Q: What chemical problem does this site on inorganic triphosphatase from Morganellaceae pose?

A: Its largely helical surface mixes oily side chains with charged ones, so a binder must fit the shape while compensating any polar groups it strips of water. All structures here, and all verdicts on whether binding rises, falls or holds, are computed rather than measured.

Q: Here is the target: MRQLEIELKLSVRPEAIKRIREKIICFRYTHFSLHKLSNIYFETVDHQLRRWDMGLRIRGCDGRYEMTIKTAGKVIGGLHQRPEYNVEINKPELNLLAFPREIWPKNTNLAHLQSQLTTLFYTDFFREKWIVTYQGSKIEIVLGQGSIYAGARKKPIMEIKLELKKGTLIELLAFAKEFVNIEGLRLANKSKAERGYSLVQHSDYIDTKYFLPHCNWHTMPIEQGLNQLLAYWQHYEECWLDNQPQAKQNLSHLLVLIQAFLVHYSHSIPHFVQASPLKK

And here is the starting 67-residue minibinder: RRRREERRRRARGGDTPEDIARQLEEALADLQELFEEAFDNDGDRSDEDFDDLVFLRRFITLLVLFD

Predicted structure:
Amino acid sequence: MRQLEIELKLSVRPEAIKRIREKIICFRYTHFSLHKLSNIYFETVDHQLRRWDMGLRIRGCDGRYEMTIKTAGKVIGGLHQRPEYNVEINKPELNLLAFPREIWPKNTNLAHLQSQLTTLFYTDFFREKWIVTYQGSKIEIVLGQGSIYAGARKKPIMEIKLELKKGTLIELLAFAKEFVNIEGLRLANKSKAERGYSLVQHSDYIDTKYFLPHCNWHTMPIEQGLNQLLAYWQHYEECWLDNQPQAKQNLSHLLVLIQAFLVHYSHSIPHFVQASPLKK
Amino acid sequence: RRRREERRRRARGGDTPEDIARQLEEALADLQELFEEAFDNDGDRSDEDFDDLVFLRRFITLLVLFD
């Protein structure tokens, strides 16, 4: 029932798909045919699941239904390590009691919570899958193509997911590096819930999570600081794609902060400090 | 010009701690150069600049996650 999902998520431009397929067939693989997936994502009006860093959905595939919740975990750059709980259900109706009690904060009234949940957004997409053997690891590659819908608003889904099924995180990262030179791939830090929120909320909403940090990031744990800076980097790339007027300026300022952070970080990575004979 | 090909060639480097550190320093130098060019263009960035930025984020992120 509980699984730790370890995956890299990347958005894909359409022209990169051919090169991705060509790269996959260079490895030992098993290919699986396309399936259509439909998903409904749920939330409360006051965004309670988002505050708990949870994502709740019901997925339909070939007349079968699955209820899924992803709970708080680690997301760095495009690497997602989140607990996932899956429950097969006979019809597309929520039943929060079917999840382990321990996933919910202490004293949560589940009946009340369930009564407050409504549809936030939904997705329809086709999923194509490969399982690759790489250096002793089994890595699942999923190509998803379709759309995300929130009311009258719609955005495309075009992404790949590299999920570690067996083996080590190091082997997953080495496998991802095999694709580093394919143009049109962007590491994706945002969950589907976050993407759905952005689509539901109008352009006038500014997510304070992505305001440029004050100077206190260099006093926080390295992992936390790195996660914030990489999330900001991805966010301002998305602003650039949307032609937002200050995206380039904000990104330039962020790059200065990233350089300063990486210099600070280099004092914690001895190999990094020792490698260059000259630098500023 | 040829800076994209140089970045791509360097990205195929090895995975020893010394190789990773060298690649990080080279990527940071590339990032600084891209930043300086952005200022010279007075905030007018091309699709090629965006692709280079996306590549650098991808490459730097993978190198840091390796560590």
């Amino acid at each position: 029932m509980r699984q730790l999902e370890i995956e890299l998520k990347l958005s894909v431009r359409p022209e990169a798909i051919k090169r991705i397929r060509e790269k996959i067939i260079c490895f030992r693989y098993t290919h699986f045919s396309l399936h259509k997936l439909s998903n409904i994502y749920f939330e409360t009006v006051d965004h309670q699941l988002r505050r708990w860093d949870m994502g709740l959905r019901i997925r339909g595939c070939d007349g079968r239904y699955e209820m899924t919740i992803k709970t708080a975990g680690k997301v760095i750059g495009g690497l997602h390590q989140r607990p996932e709980y899956n429950v097969e259900i006979n019809k597309p109706e929520l039943n929060l009691l079917a999840f382990p009690r321990e996933i919910w904060p202490k004293n949560t009234n589940l009946a009340h919570l369930q009564s407050q949940l409504t549809t936030l957004f939904y997705t329809d997409f086709f999923r194509e899958k490969w399982i690759v053997t790489y250096q002793g690891s089994k890595i699942e590659i999923v190509l998803g193509q379709g759309s995300i819908y929130a009311g009258a608003r719609k955005k495309p889904i075009m992404e790949i997911k590299l999920e570690l099924k067996k083996g080590t995180l190091i082997e997953l990262l080495a496998f991802a590096k095999e694709f580093v030179n394919i143009e049109g791939l962007r590491l994706a830090n945002k969950s589907k819930a976050e993407r759905g929120y952005s689509l539901v909320q109008h352009s006038d909403y500014i997510d304070t999570k992505y305001f440029l940090p004050h100077c206190n990031w260099h006093t926080m744990p390295i992992e936390q600081g790195l996660n914030q800076l990489l999330a900001y980097w991805q966010h301002y790339e998305e602003c650039w794609l949307d032609n937002q007027p200050q995206a380039k300026q904000n990104l330039s300022h962020l790059l200065v902060l990233i350089q300063a952070f990486l210099v600070h970080y280099s004092h914690s990575i001895p190999h990094f400090v020792q490698a260059s004979p000259l630098k500023k | 010009r040829r800076r994209r090909e140089e970045r791509r060639r360097r990205a195929r480097g090895g995975d020893t701690p010394e190789d990773i550190a060298r690649q990080l320093e080279e990527a940071l130098a590339d990032l600084q150069e891209l930043f300086e060019e952005a200022f010279d263009n007075d905030g007018d960035r091309s699709d090629e600049d965006f692709d280079d930025l996306v590549f650098l984020r991808r490459f730097i992120t993978l190198l840091v996650l390796f560590d």

What does the binder swap P17D do?

A: Predicted affinity falls. P17, early in helix 2, rests against the target's H271, and the variant cannot be placed reliably. Aspartate may be a poor substitute for that nonpolar ring.

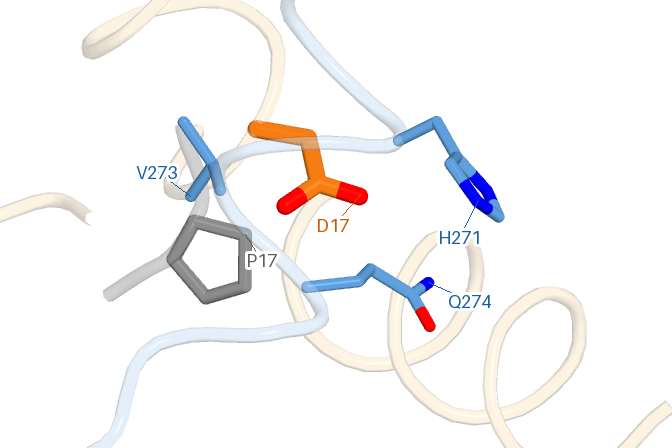
P17D near target H271 and V273, with the old side chain gray, the new one orange and target residues blue. These views use one predicted model apiece and draw its polar contacts as dashes; the text follows the consensus of the predictions, so the two can differ.

Q: How about R57L, in helix 3?

A: Computed binding goes down. R57 forms a salt bridge with target E237, hydrogen-bonds to the backbone of L187 and lies against W233 and Q234. Leucine cannot make those polar links, which may be why no dependable pose emerges.

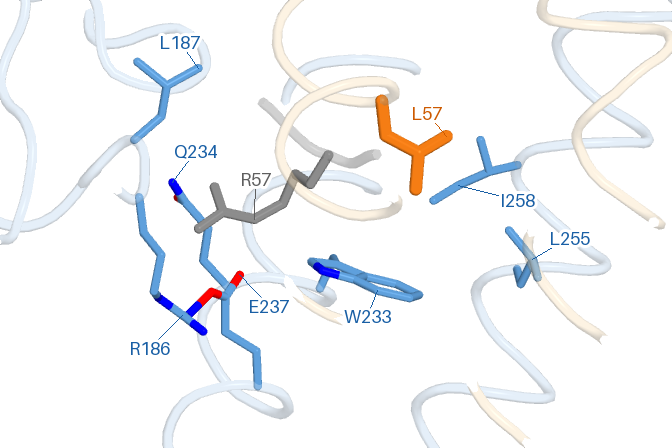
R57L with target L187, W233, Q234 and E237.

Q: And L53A, on the same helix?

A: It is a predicted loss. L53 nestles among target W233, W240, L251 and L255. The variant's placement is uncertain, but alanine is probably too small to fill that hydrophobic space.

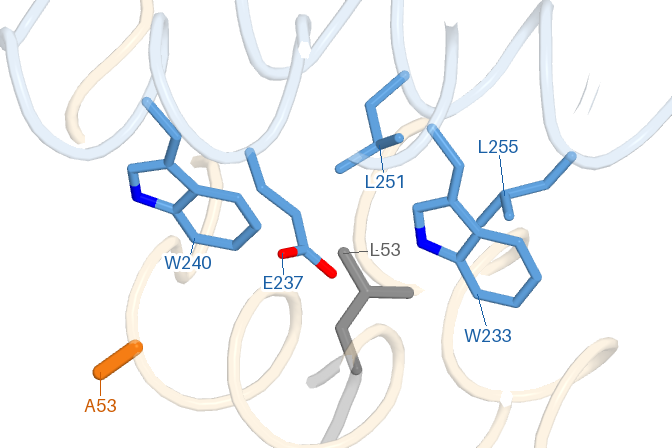
L53A laid onto the earlier pose, with target W233, W240, L251 and L255.

Q: What happens with E25L and R57Q together?

A: Predicted binding is weaker, with no trustworthy pose. E25, in helix 2, has no steady partner, whereas R57 pairs with target E237. Losing that charge pair is a plausible cause, though this round does not separate the swaps.

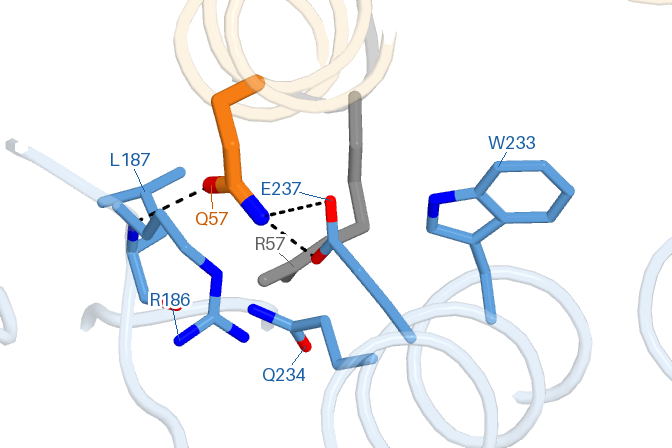
R57Q with target R186, W233 and E237.

Q: What about L53I?

A: Predicted affinity decreases, and the binder's position is again unresolved. Isoleucine matches leucine in size but branches nearer the backbone. Taken with alanine, this suggests that the space by target W233 and W240 needs leucine's shape as well as its bulk.

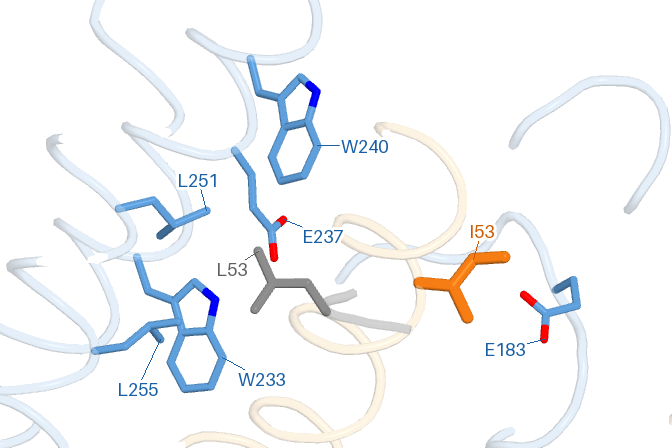
L53I laid onto the earlier pose, beside target W233, W240 and L255.

Q: How do G43S and D44P fare, in the loop before helix 3?

A: They bring a predicted loss, so the starting design remains the current lead. G43's backbone hydrogen-bonds to target K248, which D44 only grazes. Both swaps restrict the backbone and may distort the loop, but there is no reliable model to show it.

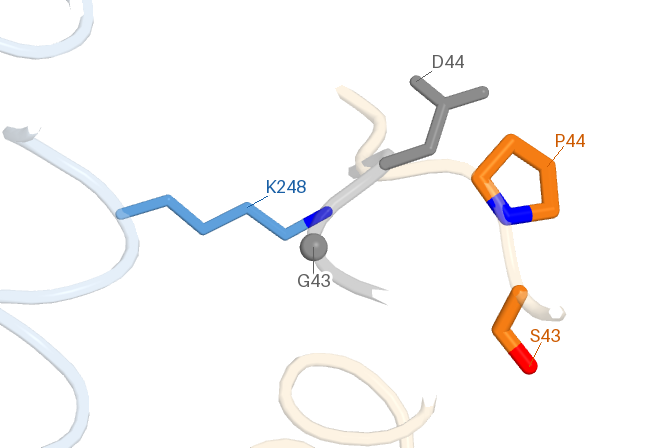
G43S and D44P laid onto the earlier pose, near target K248.

Q: And R45I, in that same loop?

A: Predicted affinity rises, making this the current lead. R45 lies against target W240 and K248, placing positive charge beside positive charge. I45 instead meets target L251 and L255, plausibly trading repulsion for hydrophobic burial. The binder also shifts, bringing its L31 against target I258.

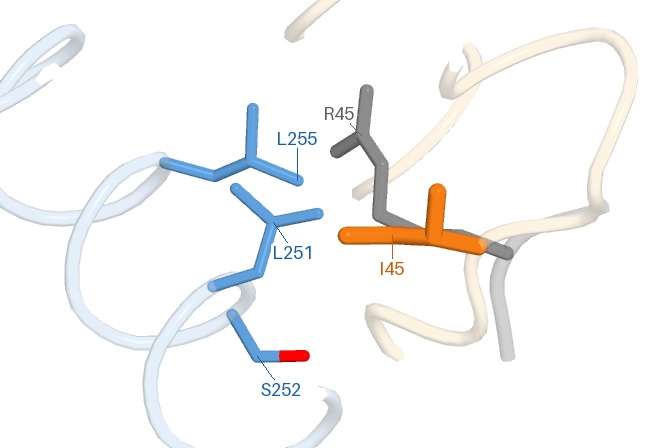
R45I with the old binder laid onto the new pose, beside target L251, S252 and L255.

Q: What does D67M do at the binder's tail?

A: Computed binding goes up, and the swap is kept. In the current lead, D67 sits near the target's similarly negative E223. Methionine settles against target F272, V273, S276 and P277. Again, replacing a repelled charge with nonpolar contact seems to pay, although binder I60 loses touch with target L226 and L230.

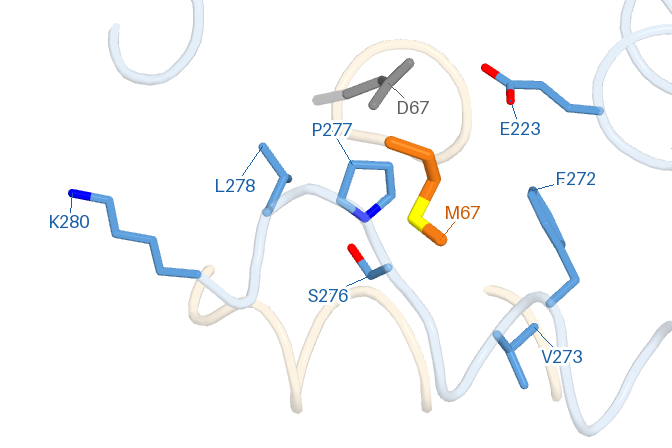
D67M with target E223, F272, V273, S276 and P277.

Q: How about F35I, in helix 2?

A: It gives a predicted gain and carries forward. Isoleucine keeps phenylalanine's contacts with target L255 and Q259 and adds V256, while binder L28 gains a backbone hydrogen bond to target Q259. The smaller side chain may fit this helix face better.

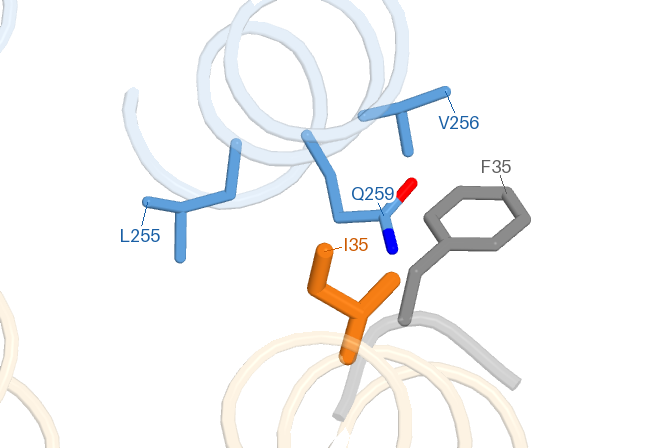
F35I with target L255, V256 and Q259.

Q: What does R57L do in this background?

A: Predicted affinity is about unchanged, and the current lead keeps arginine. Leucine retains only target W233, giving up the links to E237 and L187 as the pose shifts. The same swap is a predicted loss in the starting design, so the intervening swaps may reduce reliance on those polar links.

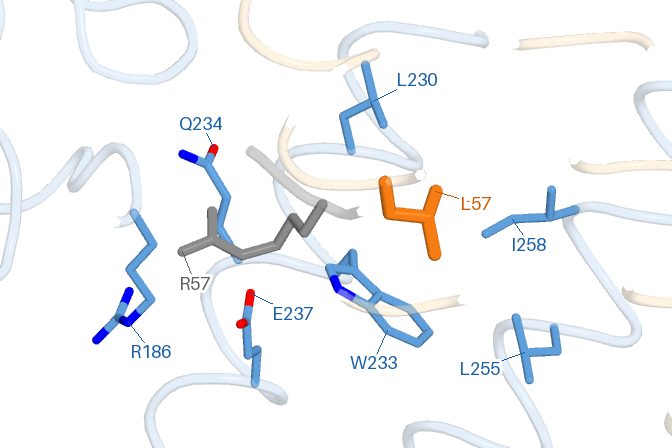
R57L with target R186, W233, Q234 and E237.

Q: And D15N with R58F?

A: Predicted binding is stronger, and both stay. At loop position 15, a salt bridge to target K177 becomes a hydrogen bond. In helix 3, F58 gives up arginine's hydrogen bonds to the target backbone at V180, I182 and L185, but still lies against V180, L185 and L187 and adds target L10 and R186. The ring may suit this mostly nonpolar patch, though the pose shifts and neither swap is tested alone.

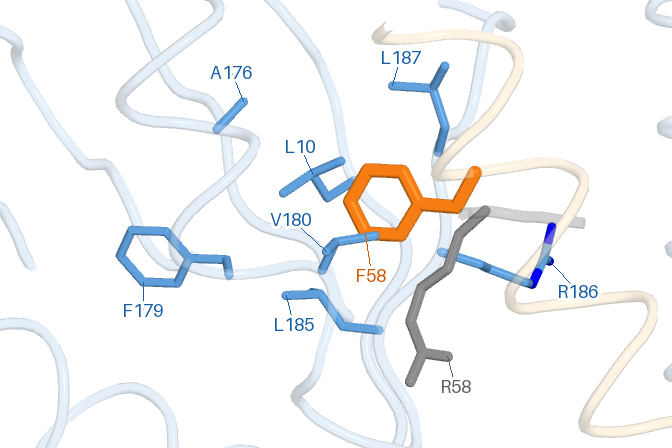
R58F with target L10, V180, L185, R186 and L187.

Q: What comes of combining A38I, F39M and F66A?

A: Predicted affinity increases, and all three join the current lead. In helix 2, I38 presses on target L255, which alanine only brushes, and M39 keeps target L255 and V256 but loses Q259. In helix 3, A66 surrenders most of phenylalanine's contact with target I170, L173 and A174. Elsewhere, binder I45 gains target W240. Better seating around helix 2 and its loop may outweigh the lost ring, but no single swap can take the credit.

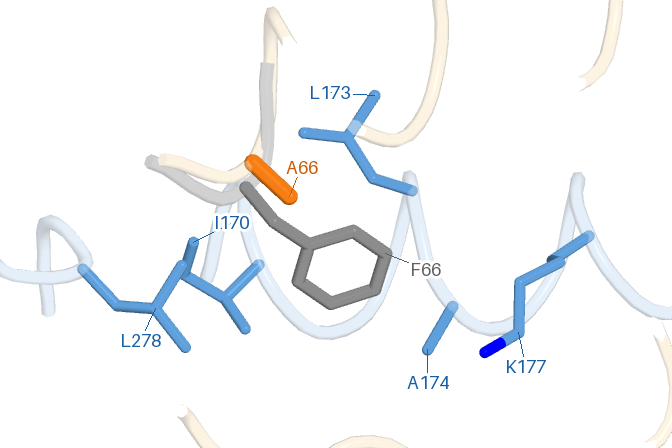
F66A with target I170, L173, A174 and L278.

Q: What about E25L alone?

A: Computed binding holds roughly level, so E25 stays. Glutamate skims target P270 and V273, while leucine sits against both and I269. Binder L28 meanwhile loses target I269, so the swap may merely redistribute contact.

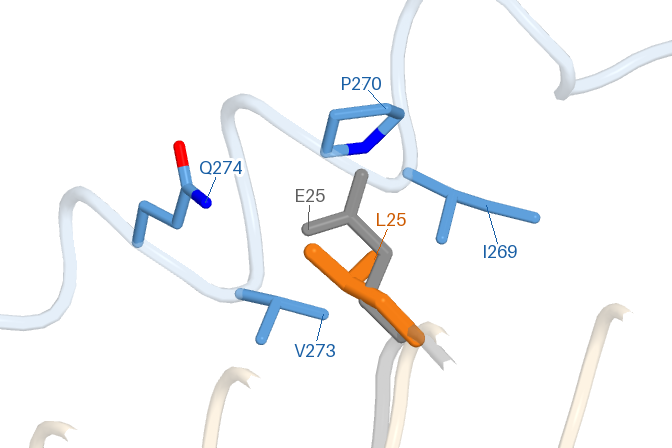
E25L with target I269, P270 and V273.

Q: And P17A?

A: There is essentially no predicted change, and proline is retained. P17 now touches target L278, whereas alanine finds no steady partner. That contact appears dispensable here. P17D differs in both charge and background, so the two rounds need not conflict.

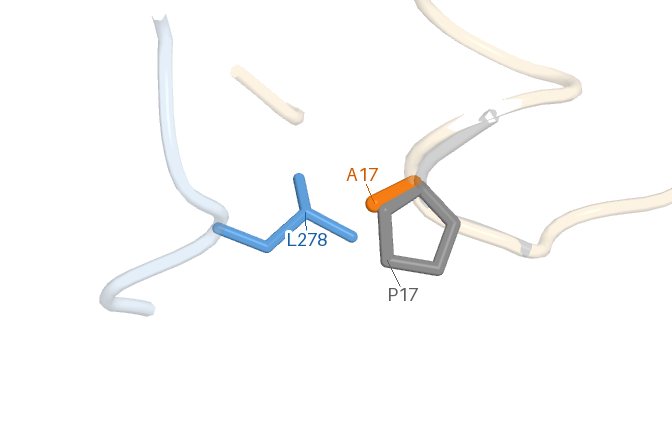
P17A beside target L278.

Q: How do R8Y, L31F and F50I fare together?

A: Predicted affinity falls, and none is kept. In helix 1, Y8 still touches target N181 but loses the backbone hydrogen bond. In helix 2, F31 adds target L255 and I258 to leucine's W233 and L262. In helix 3, I50 keeps target W240 but loses E237, L241 and L251. Binder M39 and I45 also lose target L255. Crowding by F31 or thinner coverage by I50 could be responsible, but the effects are not separated.

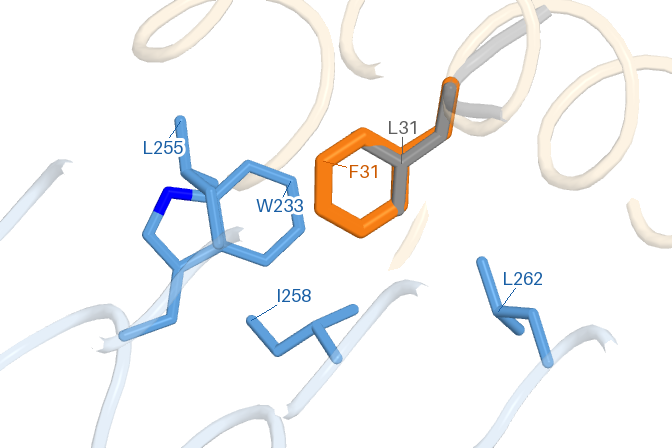
L31F with target W233, L255, I258 and L262.

Q: Which design comes out best overall?

A: The one carrying D15N, F35I, A38I, F39M, R45I, R58F, F66A and D67M. Its predicted binding is far stronger than the starting design's, and its interface is modelled with confidence.

Its sequence is: RRRREERRRRARGGNTPEDIARQLEEALADLQELIEEIMDNDGDISDEDFDDLVFLRFFITLLVLAM

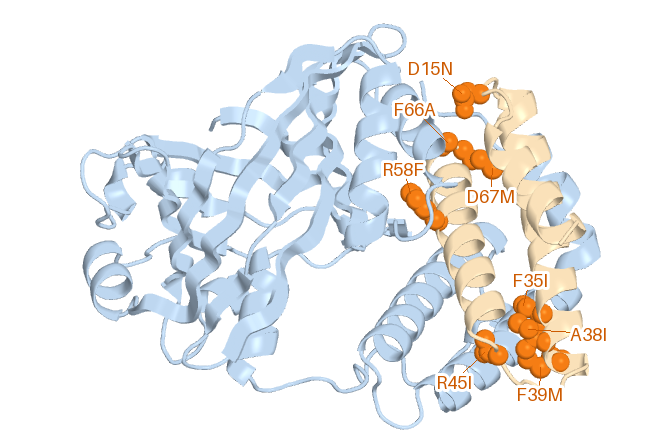
The whole final complex, with the target pale blue, the binder pale orange and side chains that differ from the start as orange spheres.

Q: So what does this target want from a binder?

A: The predictions favor well-fitted hydrophobic coverage of target W233, W240, L251 and L255. On the binder, that means leucine at 53 and isoleucine at 35 and 45, with L31, I38, M39 and F50 supported only by combined swaps. They also favor methionine at 67 against target V273 and, as a pair, F58 by target V180 and N15 by target K177. Binder R57 supplies a salt bridge to target E237, which seems to matter most when the rest of the interface is less developed.

They disfavor like charges beside target K248 or E223 and, at least in the starting design, a smaller or differently branched residue at binder position 53, aspartate at 17, or serine and proline together at 43 and 44. Extra nonpolar contact alone, as at binder position 25, does not ensure a predicted gain.